Biochemist: The target is a type II toxin-antitoxin system mRNA interferase toxin of the RelE/StbE family, from Candidatus Woykebacteria.

Target sequence: MKIKRTPKFKRSYKERIAIKPSLVKELEDSLQLFIESPSNPLLKDHPLVEEKFGLRSFSVNQEIRIVYQKTKNGLTLYDIGTHKQVY

Starting minibinder: SKFRKLMEELFDILYEKIKEKDPKTGEKLLELKNRFMNIADEKEFRGQAEKLVRYLRRKLRKKLDPKEVDKLAKEYEKRVKKEVKKEEKEEAQQ

The predicted pose of the binder on its target:
């Protein structure tokens, strides 16, 4: 599975996630869970609507979500942050 | 798929009508088209399509003739219904 990152995701990751090792670990764990079991209810994976039609999100933790699109060969990561930051 | 072709045609017609009138909206429409057409799962694609068309009607009626936008959306919906009925008929023959 290939994972691509948009410039927006890279900026959001650097600003919001990389500054806390615990968030980095939670992101890694949630990505692993998604790869192994994408329908796991803890992920709360769902499609987005309106201006974000075509994208999906799942939970990294109780506050942080990752915005992505499933591609033929993997995932493209678009953004990461709190509900207010990414929606 | 035939459903994907119908949606792509709707996007293309709407883009042609908006691109010179409001280029920024045209750019956003192309971006939206590219993302939506990349939904890999056909069930997800079809399940989201009705919501997408309602969104497009709401946004583009502000910038285009509302009657023309509504006509295009209704023509799309009619063609989709035709394809759904064709599918149901083929499945019932099993």
């Amino acid at each position: 599975m290939k994972i691509k990152r948009t410039p927006k995701f890279k900026r959001s990751y650097k600003e919001r996630i990389a500054i806390k090792p615990s968030l980095v670990k939670e992101l890694e764990d949630s990505l692993q869970l998604f790869i192994e079991s994408p329908s796991n209810p803890l992920l709360k994976d769902h499609p987005l609507v309106e201006e974000k039609f075509g994208l999906r999100s799942f939970s990294v933790n109780q506050e942080i979500r990752i915005v992505y699109q499933k591609t033929k060969n993997g995932l493209t990561l678009y953004d990461i942050g709190t509900h207010k930051q990414v929606y | 798929s035939k459903f994907r072709k119908l949606m792509e045609e709707l996007f293309d017609i709407l883009y042609e009508k908006i691109k010179e009138k409001d280029p920024k909206t045209g750019e956003k429409l192309l971006e939206l088209k590219n993302r939506f057409m990349n939904i890999a799962d056909e069930k997800e694609f079809r399940g989201q399509a009705e919501k997408l068309v309602r969104y497009l009607r709401r946004k583009l009626r502000k910038k285009l003739d509302p009657k023309e936008v509504d006509k295009l959306a209704k023509e799309y919906e009619k063609r989709v219904k035709k394809e759904v009925k064709k599918e149901e008929k083929e499945e019932a023959q099993q």

Structural biologist: All structures and outcomes here are computed rather than measured, with each effect drawn from comparing predicted interfaces.

Biochemist: The first variant has phenylalanine in place of Leu32 and lysine in place of Glu44. Leu32 rests against the target's Phe53, and Glu44 forms a salt bridge with its Arg56. What's the predicted verdict?

Structural biologist: Unfavorable: far weaker binding, with no reliable placement on the target. Lysine may repel Arg56, or the ring may crowd Phe53; the two effects can't be separated.

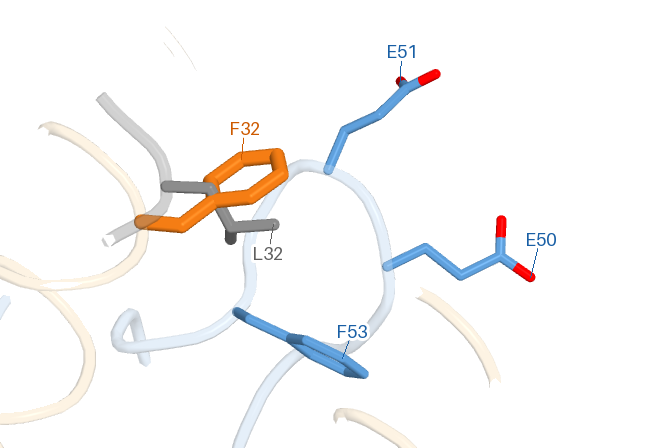
Phenylalanine in place of Leu32 near the target's Glu50, Glu51 and Phe53, with the old side chain gray, the new one orange and target residues blue. Throughout, dashed lines are the polar contacts of just the one model drawn; the text goes by what most predictions agree on, which may be fewer bonds.

Biochemist: Gln48, in the binder's third helix, touches the target's Pro47. Is predicted binding better with valine in its place, or not?

Structural biologist: It's much worse, and no convincing complex emerges. Short, branched valine may lack the necessary reach, and it suits helices less well.

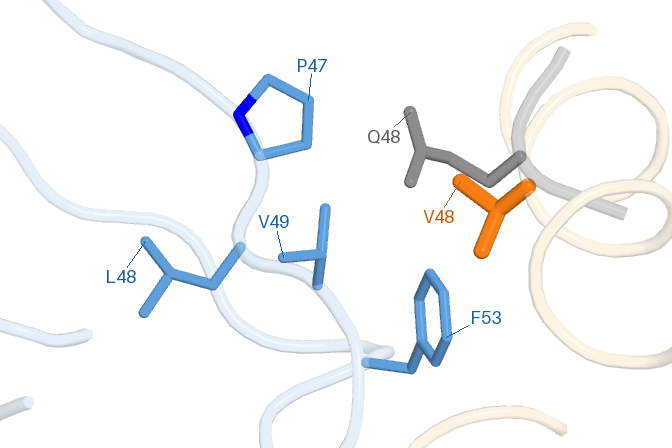
Valine in place of Gln48, with target Pro47, Leu48, Val49 and Phe53.

Biochemist: Take glutamine in place of Glu44, the partner of target Arg56, and leucine in place of Lys51, which lies against target Phe53. Would you expect a stronger or weaker binder?

Structural biologist: Stronger in the prediction, so this becomes the current lead. Gln44 hydrogen-bonds to Arg56 and packs against both it and target Pro47, while Leu51 keeps the Phe53 contact. The binder's Gln48 trades Pro47 for a hydrogen bond to the target's Leu48 backbone. The polar rearrangement may help, but neither mutation can take credit yet.

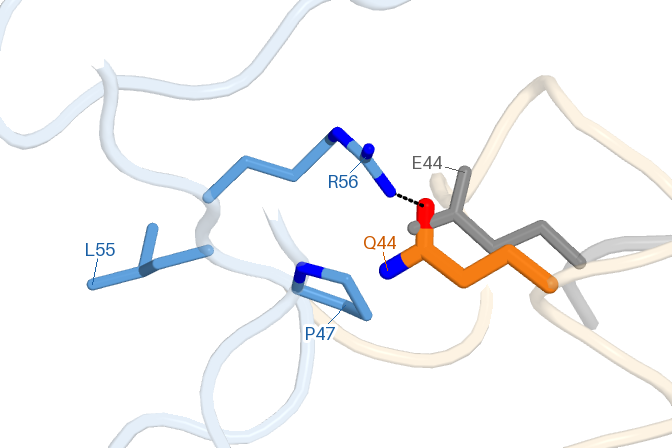
Glutamine in place of Glu44, with target Pro47, Leu55 and Arg56.

Biochemist: Ile39, in a binder loop, sits on the target's Gly54. With serine in its place, is the variant a poorer predicted binder than the current lead?

Structural biologist: Yes, poorer. Ser39 only grazes target Gln69 and Lys70, and the binder's Phe36 loses Phe53. Its Ala40 and Asp41 gain contacts with target Lys70 and Arg56, respectively, without compensating. Glycine leaves room that a bulky hydrophobic side chain probably fills better.

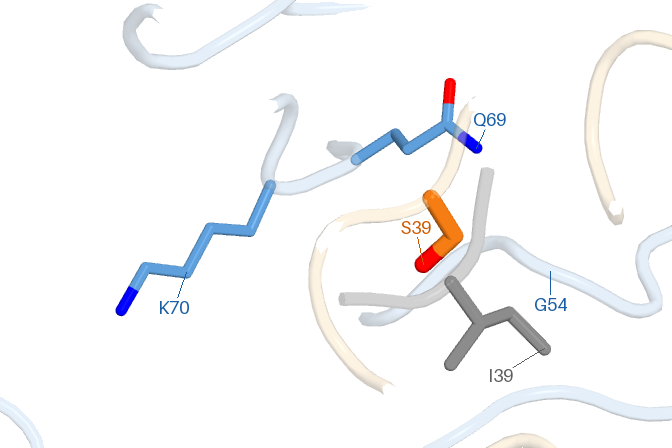
Serine in place of Ile39, with target Gly54, Gln69 and Lys70.

Biochemist: Next come glutamate in place of Leu32, beside target Phe53, and leucine in place of Ala40, which touches target Thr71. Is modelled binding worse?

Structural biologist: Yes, far worse. Leu40 still meets Thr71, but Glu32 leaves Phe53 and merely brushes target Glu51. Swapping hydrophobic packing for a charge near another acid looks costly, though Leu40 may contribute.

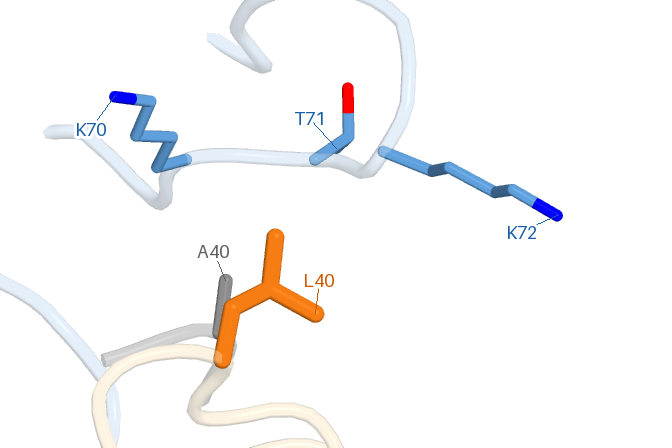
Leucine in place of Ala40, with target Lys70, Thr71 and Lys72.

Biochemist: Consider phenylalanine in place of Arg35, in the second helix. The arginine hydrogen-bonds to the target's Glu51 and Phe53 backbones, packs against Leu55 and Tyr78, and bonds to Gln69 through its own backbone. Does that raise, lower or preserve predicted binding?

Structural biologist: Lowers it. The ring meets target Gly54, Leu55 and Tyr78, the Gln69 bond survives, and the binder's Leu32 gains Glu51. But arginine's side-chain hydrogen bonds vanish, as does packing by the binder's Phe36 and Gln44. In this setting, the losses apparently outweigh the gains.

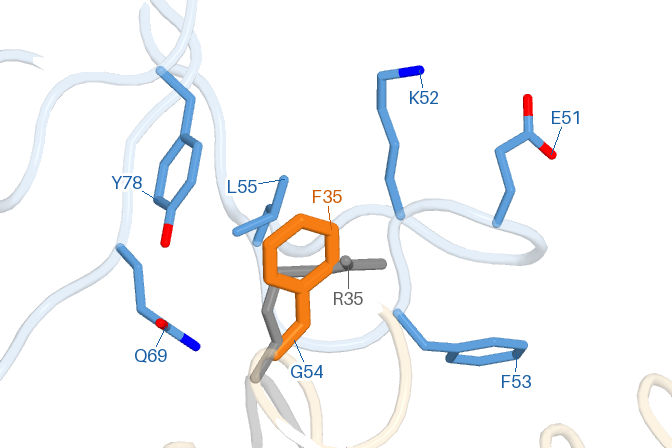
Phenylalanine in place of Arg35, with target Glu51, Phe53, Gly54, Leu55, Gln69 and Tyr78.

Biochemist: What's the computed verdict on valine in place of Ala40, the loop residue against target Thr71?

Structural biologist: Favorable: stronger binding, and the current lead now carries it. Val40 reaches target Lys70 as well as Thr71, and the binder's Gln48 regains Pro47. Two extra methyl groups plausibly fill space along that target strand.

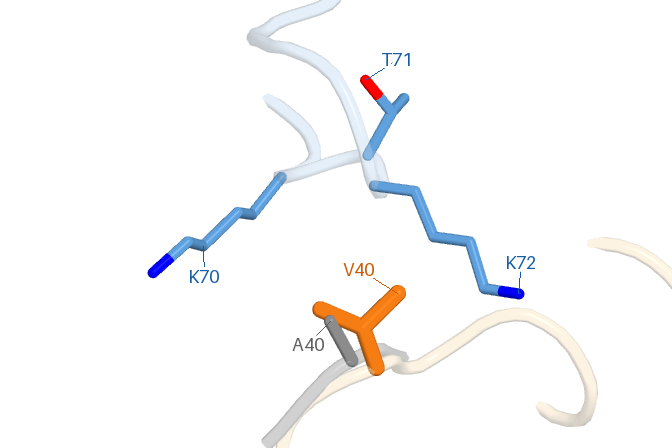
Valine in place of Ala40, with target Lys70, Thr71 and Lys72.

Biochemist: Now glutamine in place of Asn38, which skims target Gln69 and Lys70, and alanine in place of Val40, which contacts Lys70 and Thr71. Is predicted binding better, or not?

Structural biologist: No, it's worse. Gln38 makes only glancing contacts, and Ala40 loses Lys70. That fits valine's earlier benefit, although glutamine's share is unknown.

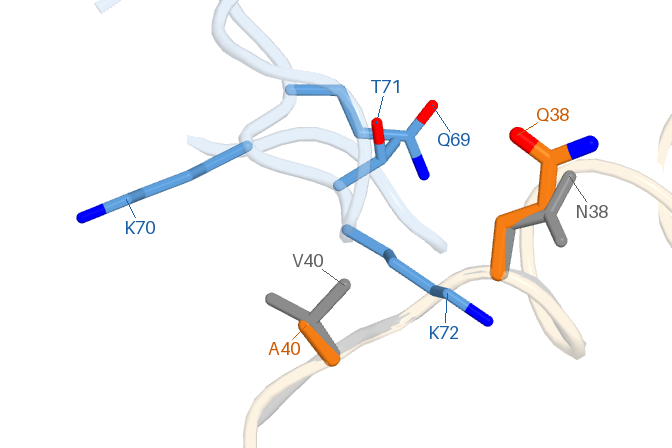
Alanine in place of Val40 and glutamine in place of Asn38, with target Gln69, Lys70, Thr71 and Lys72.

Biochemist: With lysine back in place of Leu51, against target Phe53, would you call the modelled binder stronger or weaker?

Structural biologist: Neither; it's comparable, and the current lead keeps leucine. Lysine also packs on Phe53, presumably because its hydrocarbon stem serves about as well.

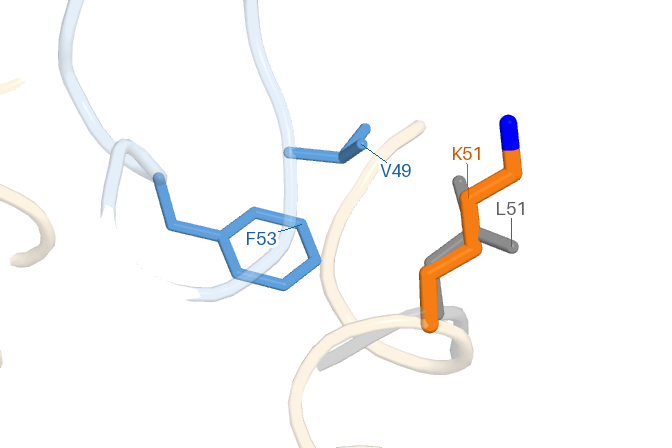
Lysine in place of Leu51, with target Val49 and Phe53.

Biochemist: Combine lysine in place of Leu51 with alanine in place of Phe3, a first-helix residue with no consistent target contact. Is this a poorer predicted binder?

Structural biologist: No, a better one, and both mutations enter the current lead. Lys51 stays on target Phe53, the binder's Arg35 gains packing on Tyr78, and its Tyr55 hydrogen-bonds to the target's Glu51 backbone. Lysine alone changes little, which points to Ala3 or the combination. Ala3 has no steady target contact either, so any effect is presumably indirect.

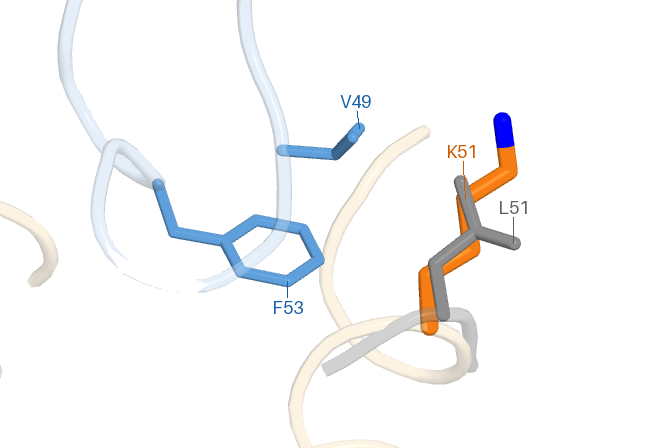
Lysine in place of Leu51, with target Val49 and Phe53.

Biochemist: Gln44 packs against target Pro47 and Arg56 and hydrogen-bonds to the latter. Is glutamate in its place expected to bind worse?

Structural biologist: Yes, worse. The salt bridge returns, but the Pro47 contact goes, and the binder's Arg35 loses Tyr78. This isolates glutamine's advantage: a neutral amide seems to suit both neighbors, whereas the charge serves only arginine.

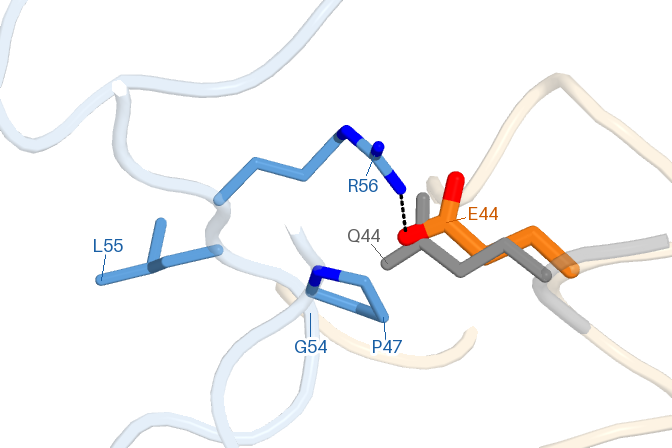
Glutamate in place of Gln44, with target Pro47, Gly54, Leu55 and Arg56.

Biochemist: Consider alanine in place of Leu32 and glutamate in place of Arg35. Leucine contacts target Phe53, while arginine bonds to the backbone there and at Glu51. Does predicted binding rise, fall or hold?

Structural biologist: It falls sharply, leaving no dependable pose. Alanine offers less packing, and glutamate brings negative charge toward target Glu51; either could be responsible.

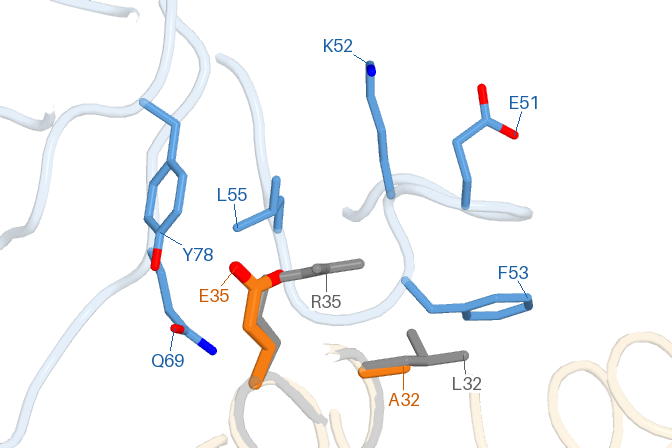
Glutamate in place of Arg35 and alanine in place of Leu32, laid onto the earlier design's pose beside target Glu51, Phe53, Leu55 and Tyr78.

Biochemist: Leu52 is another binder residue against target Phe53. What's the predicted verdict on serine in its place?

Structural biologist: Unfavorable: weaker binding. Ser52 still touches the ring, but the binder's Tyr55 loses its hydrogen bond to target Glu51. A small polar side chain probably covers Phe53 less effectively.

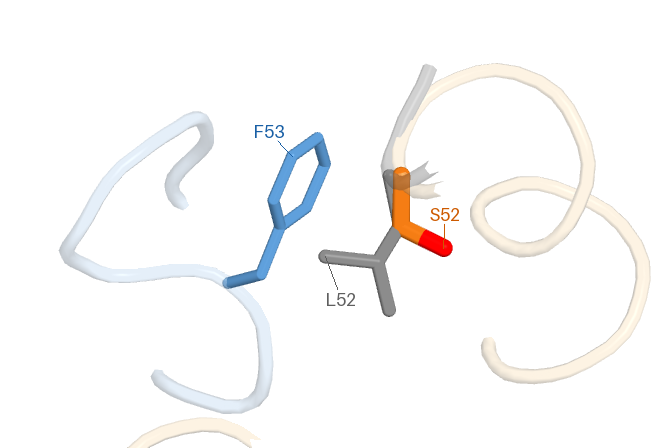
Serine in place of Leu52, with target Phe53.

Biochemist: Take phenylalanine in place of Arg35 again, where arginine bonds to the target's Glu51 and Phe53 backbones and touches Leu55 and Tyr78. Is modelled binding better, or not?

Structural biologist: Better, yes, making this the current lead. Phe35 packs against Leu55 and Tyr78 and retains the backbone bond to Gln69, while the binder's Leu32 gains Glu51. This time its Phe36 and Gln44 keep their contacts. The binder now has Ala3, Val40 and Lys51, which may let the ring settle without disturbing its neighbors.

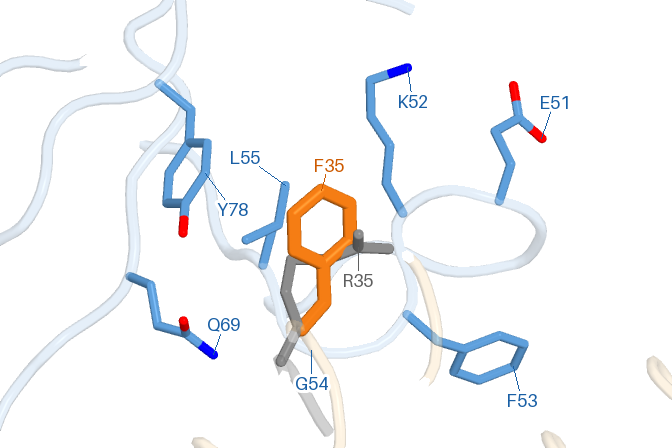
Phenylalanine in place of Arg35, with target Glu51, Phe53, Leu55, Gln69 and Tyr78.

Biochemist: Suppose we have tryptophan in place of Phe35, against target Leu55 and Tyr78, and methionine in place of Phe36, against Phe53. Stronger or weaker in the prediction?

Structural biologist: Far weaker, with no credible bound arrangement. Tryptophan could be too bulky, or methionine a poor substitute for ring-to-ring packing.

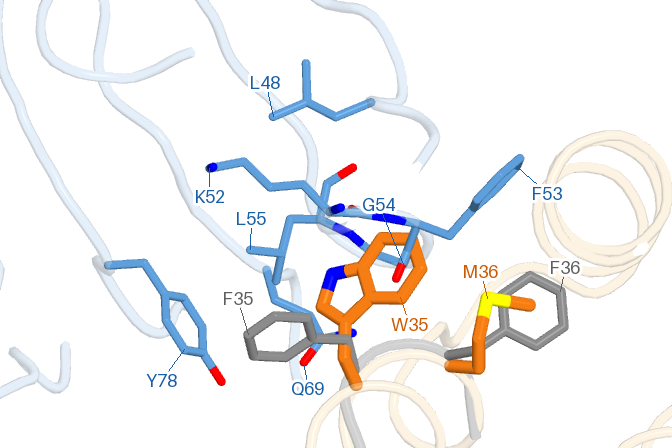
Tryptophan in place of Phe35 and methionine in place of Phe36, laid onto the earlier design's pose beside target Phe53, Leu55 and Tyr78.

Biochemist: What about asparagine in place of Tyr55 and phenylalanine in place of Arg58? Tyrosine covers target Glu50, Glu51 and Phe53 and bonds to the Glu51 backbone; arginine forms a salt bridge with Glu50. A poorer predicted binder?

Structural biologist: Yes, much poorer, and its position is uncertain. Removing both a broad ring and a complementary charge probably undermines the hold on this acidic loop.

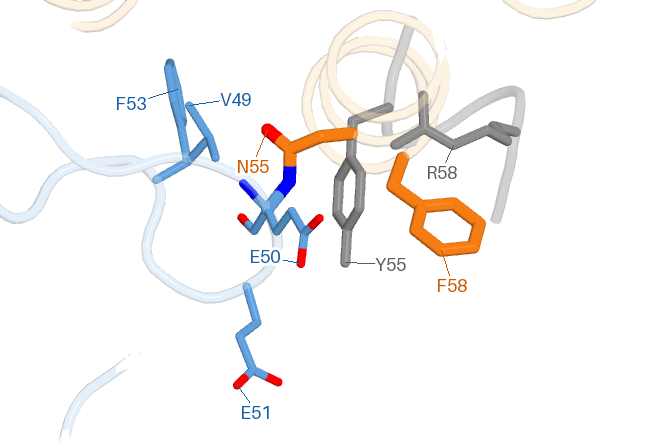
Asparagine in place of Tyr55 and phenylalanine in place of Arg58, with target Val49, Glu50, Glu51 and Phe53.

Biochemist: Pair asparagine in place of Tyr55, on that same loop, with tyrosine in place of Phe35, against target Leu55 and Tyr78. Is computed binding worse?

Structural biologist: Yes, far worse, again without a trustworthy pose. Asn55 is common to both these variants, making it a suspect, but the added hydroxyl at position 35 could also hurt.

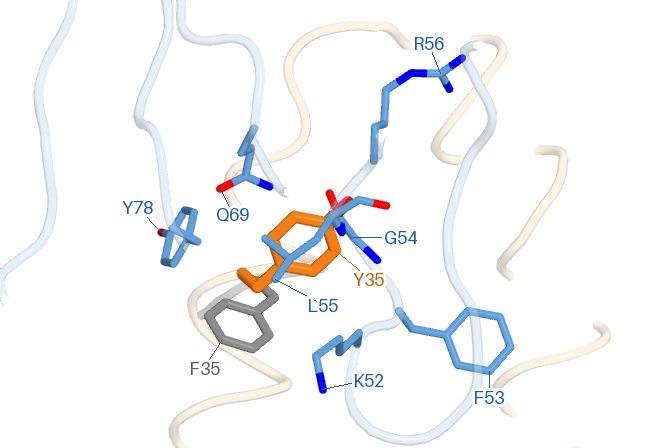
Tyrosine in place of Phe35, laid onto the earlier design's pose beside target Phe53, Leu55, Gln69 and Tyr78.

Biochemist: Which design comes out best overall?

Structural biologist: The one with alanine in place of Phe3, phenylalanine in place of Arg35, valine in place of Ala40 and glutamine in place of Glu44. Its interface is confidently modelled, and its predicted binding is far better than at the start.

Final sequence: SKARKLMEELFDILYEKIKEKDPKTGEKLLELKNFFMNIVDEKQFRGQAEKLVRYLRRKLRKKLDPKEVDKLAKEYEKRVKKEVKKEEKEEAQQ

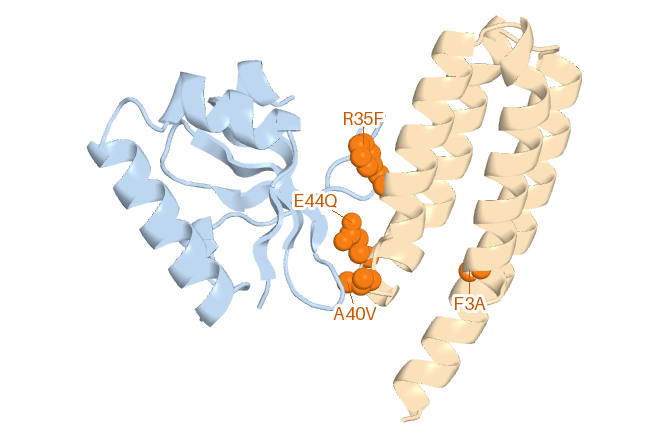
The whole final complex, with the target pale blue, the binder pale orange and side chains that differ from the start as orange spheres.

Biochemist: So what does this target want from a binder?

Structural biologist: The predictions favor surrounding the target's Phe53 with the binder's Leu32, Phe36, Leu52 and Tyr55, plus lysine or leucine at 51. They favor hydrophobic Ile39 over target Gly54 and compact Val40 against Lys70 and Thr71. Phe35 suits target Leu55 and Tyr78, but only in the later background, so its benefit depends on the rest of the binder.

Among polar contacts, they favor neutral Gln44 beside target Pro47 and Arg56, and Gln48 reaching the Leu48 backbone. The binder's Arg58 pairs with target Glu50, though its contribution is never isolated.

They argue against serine at 39 or 52, valine at 48 and glutamate at 44. On the less certain evidence of paired mutations, also avoid acids at 32 or 35, lysine at 44, rings larger than phenylalanine at 35, and replacing Leu32 or Tyr55.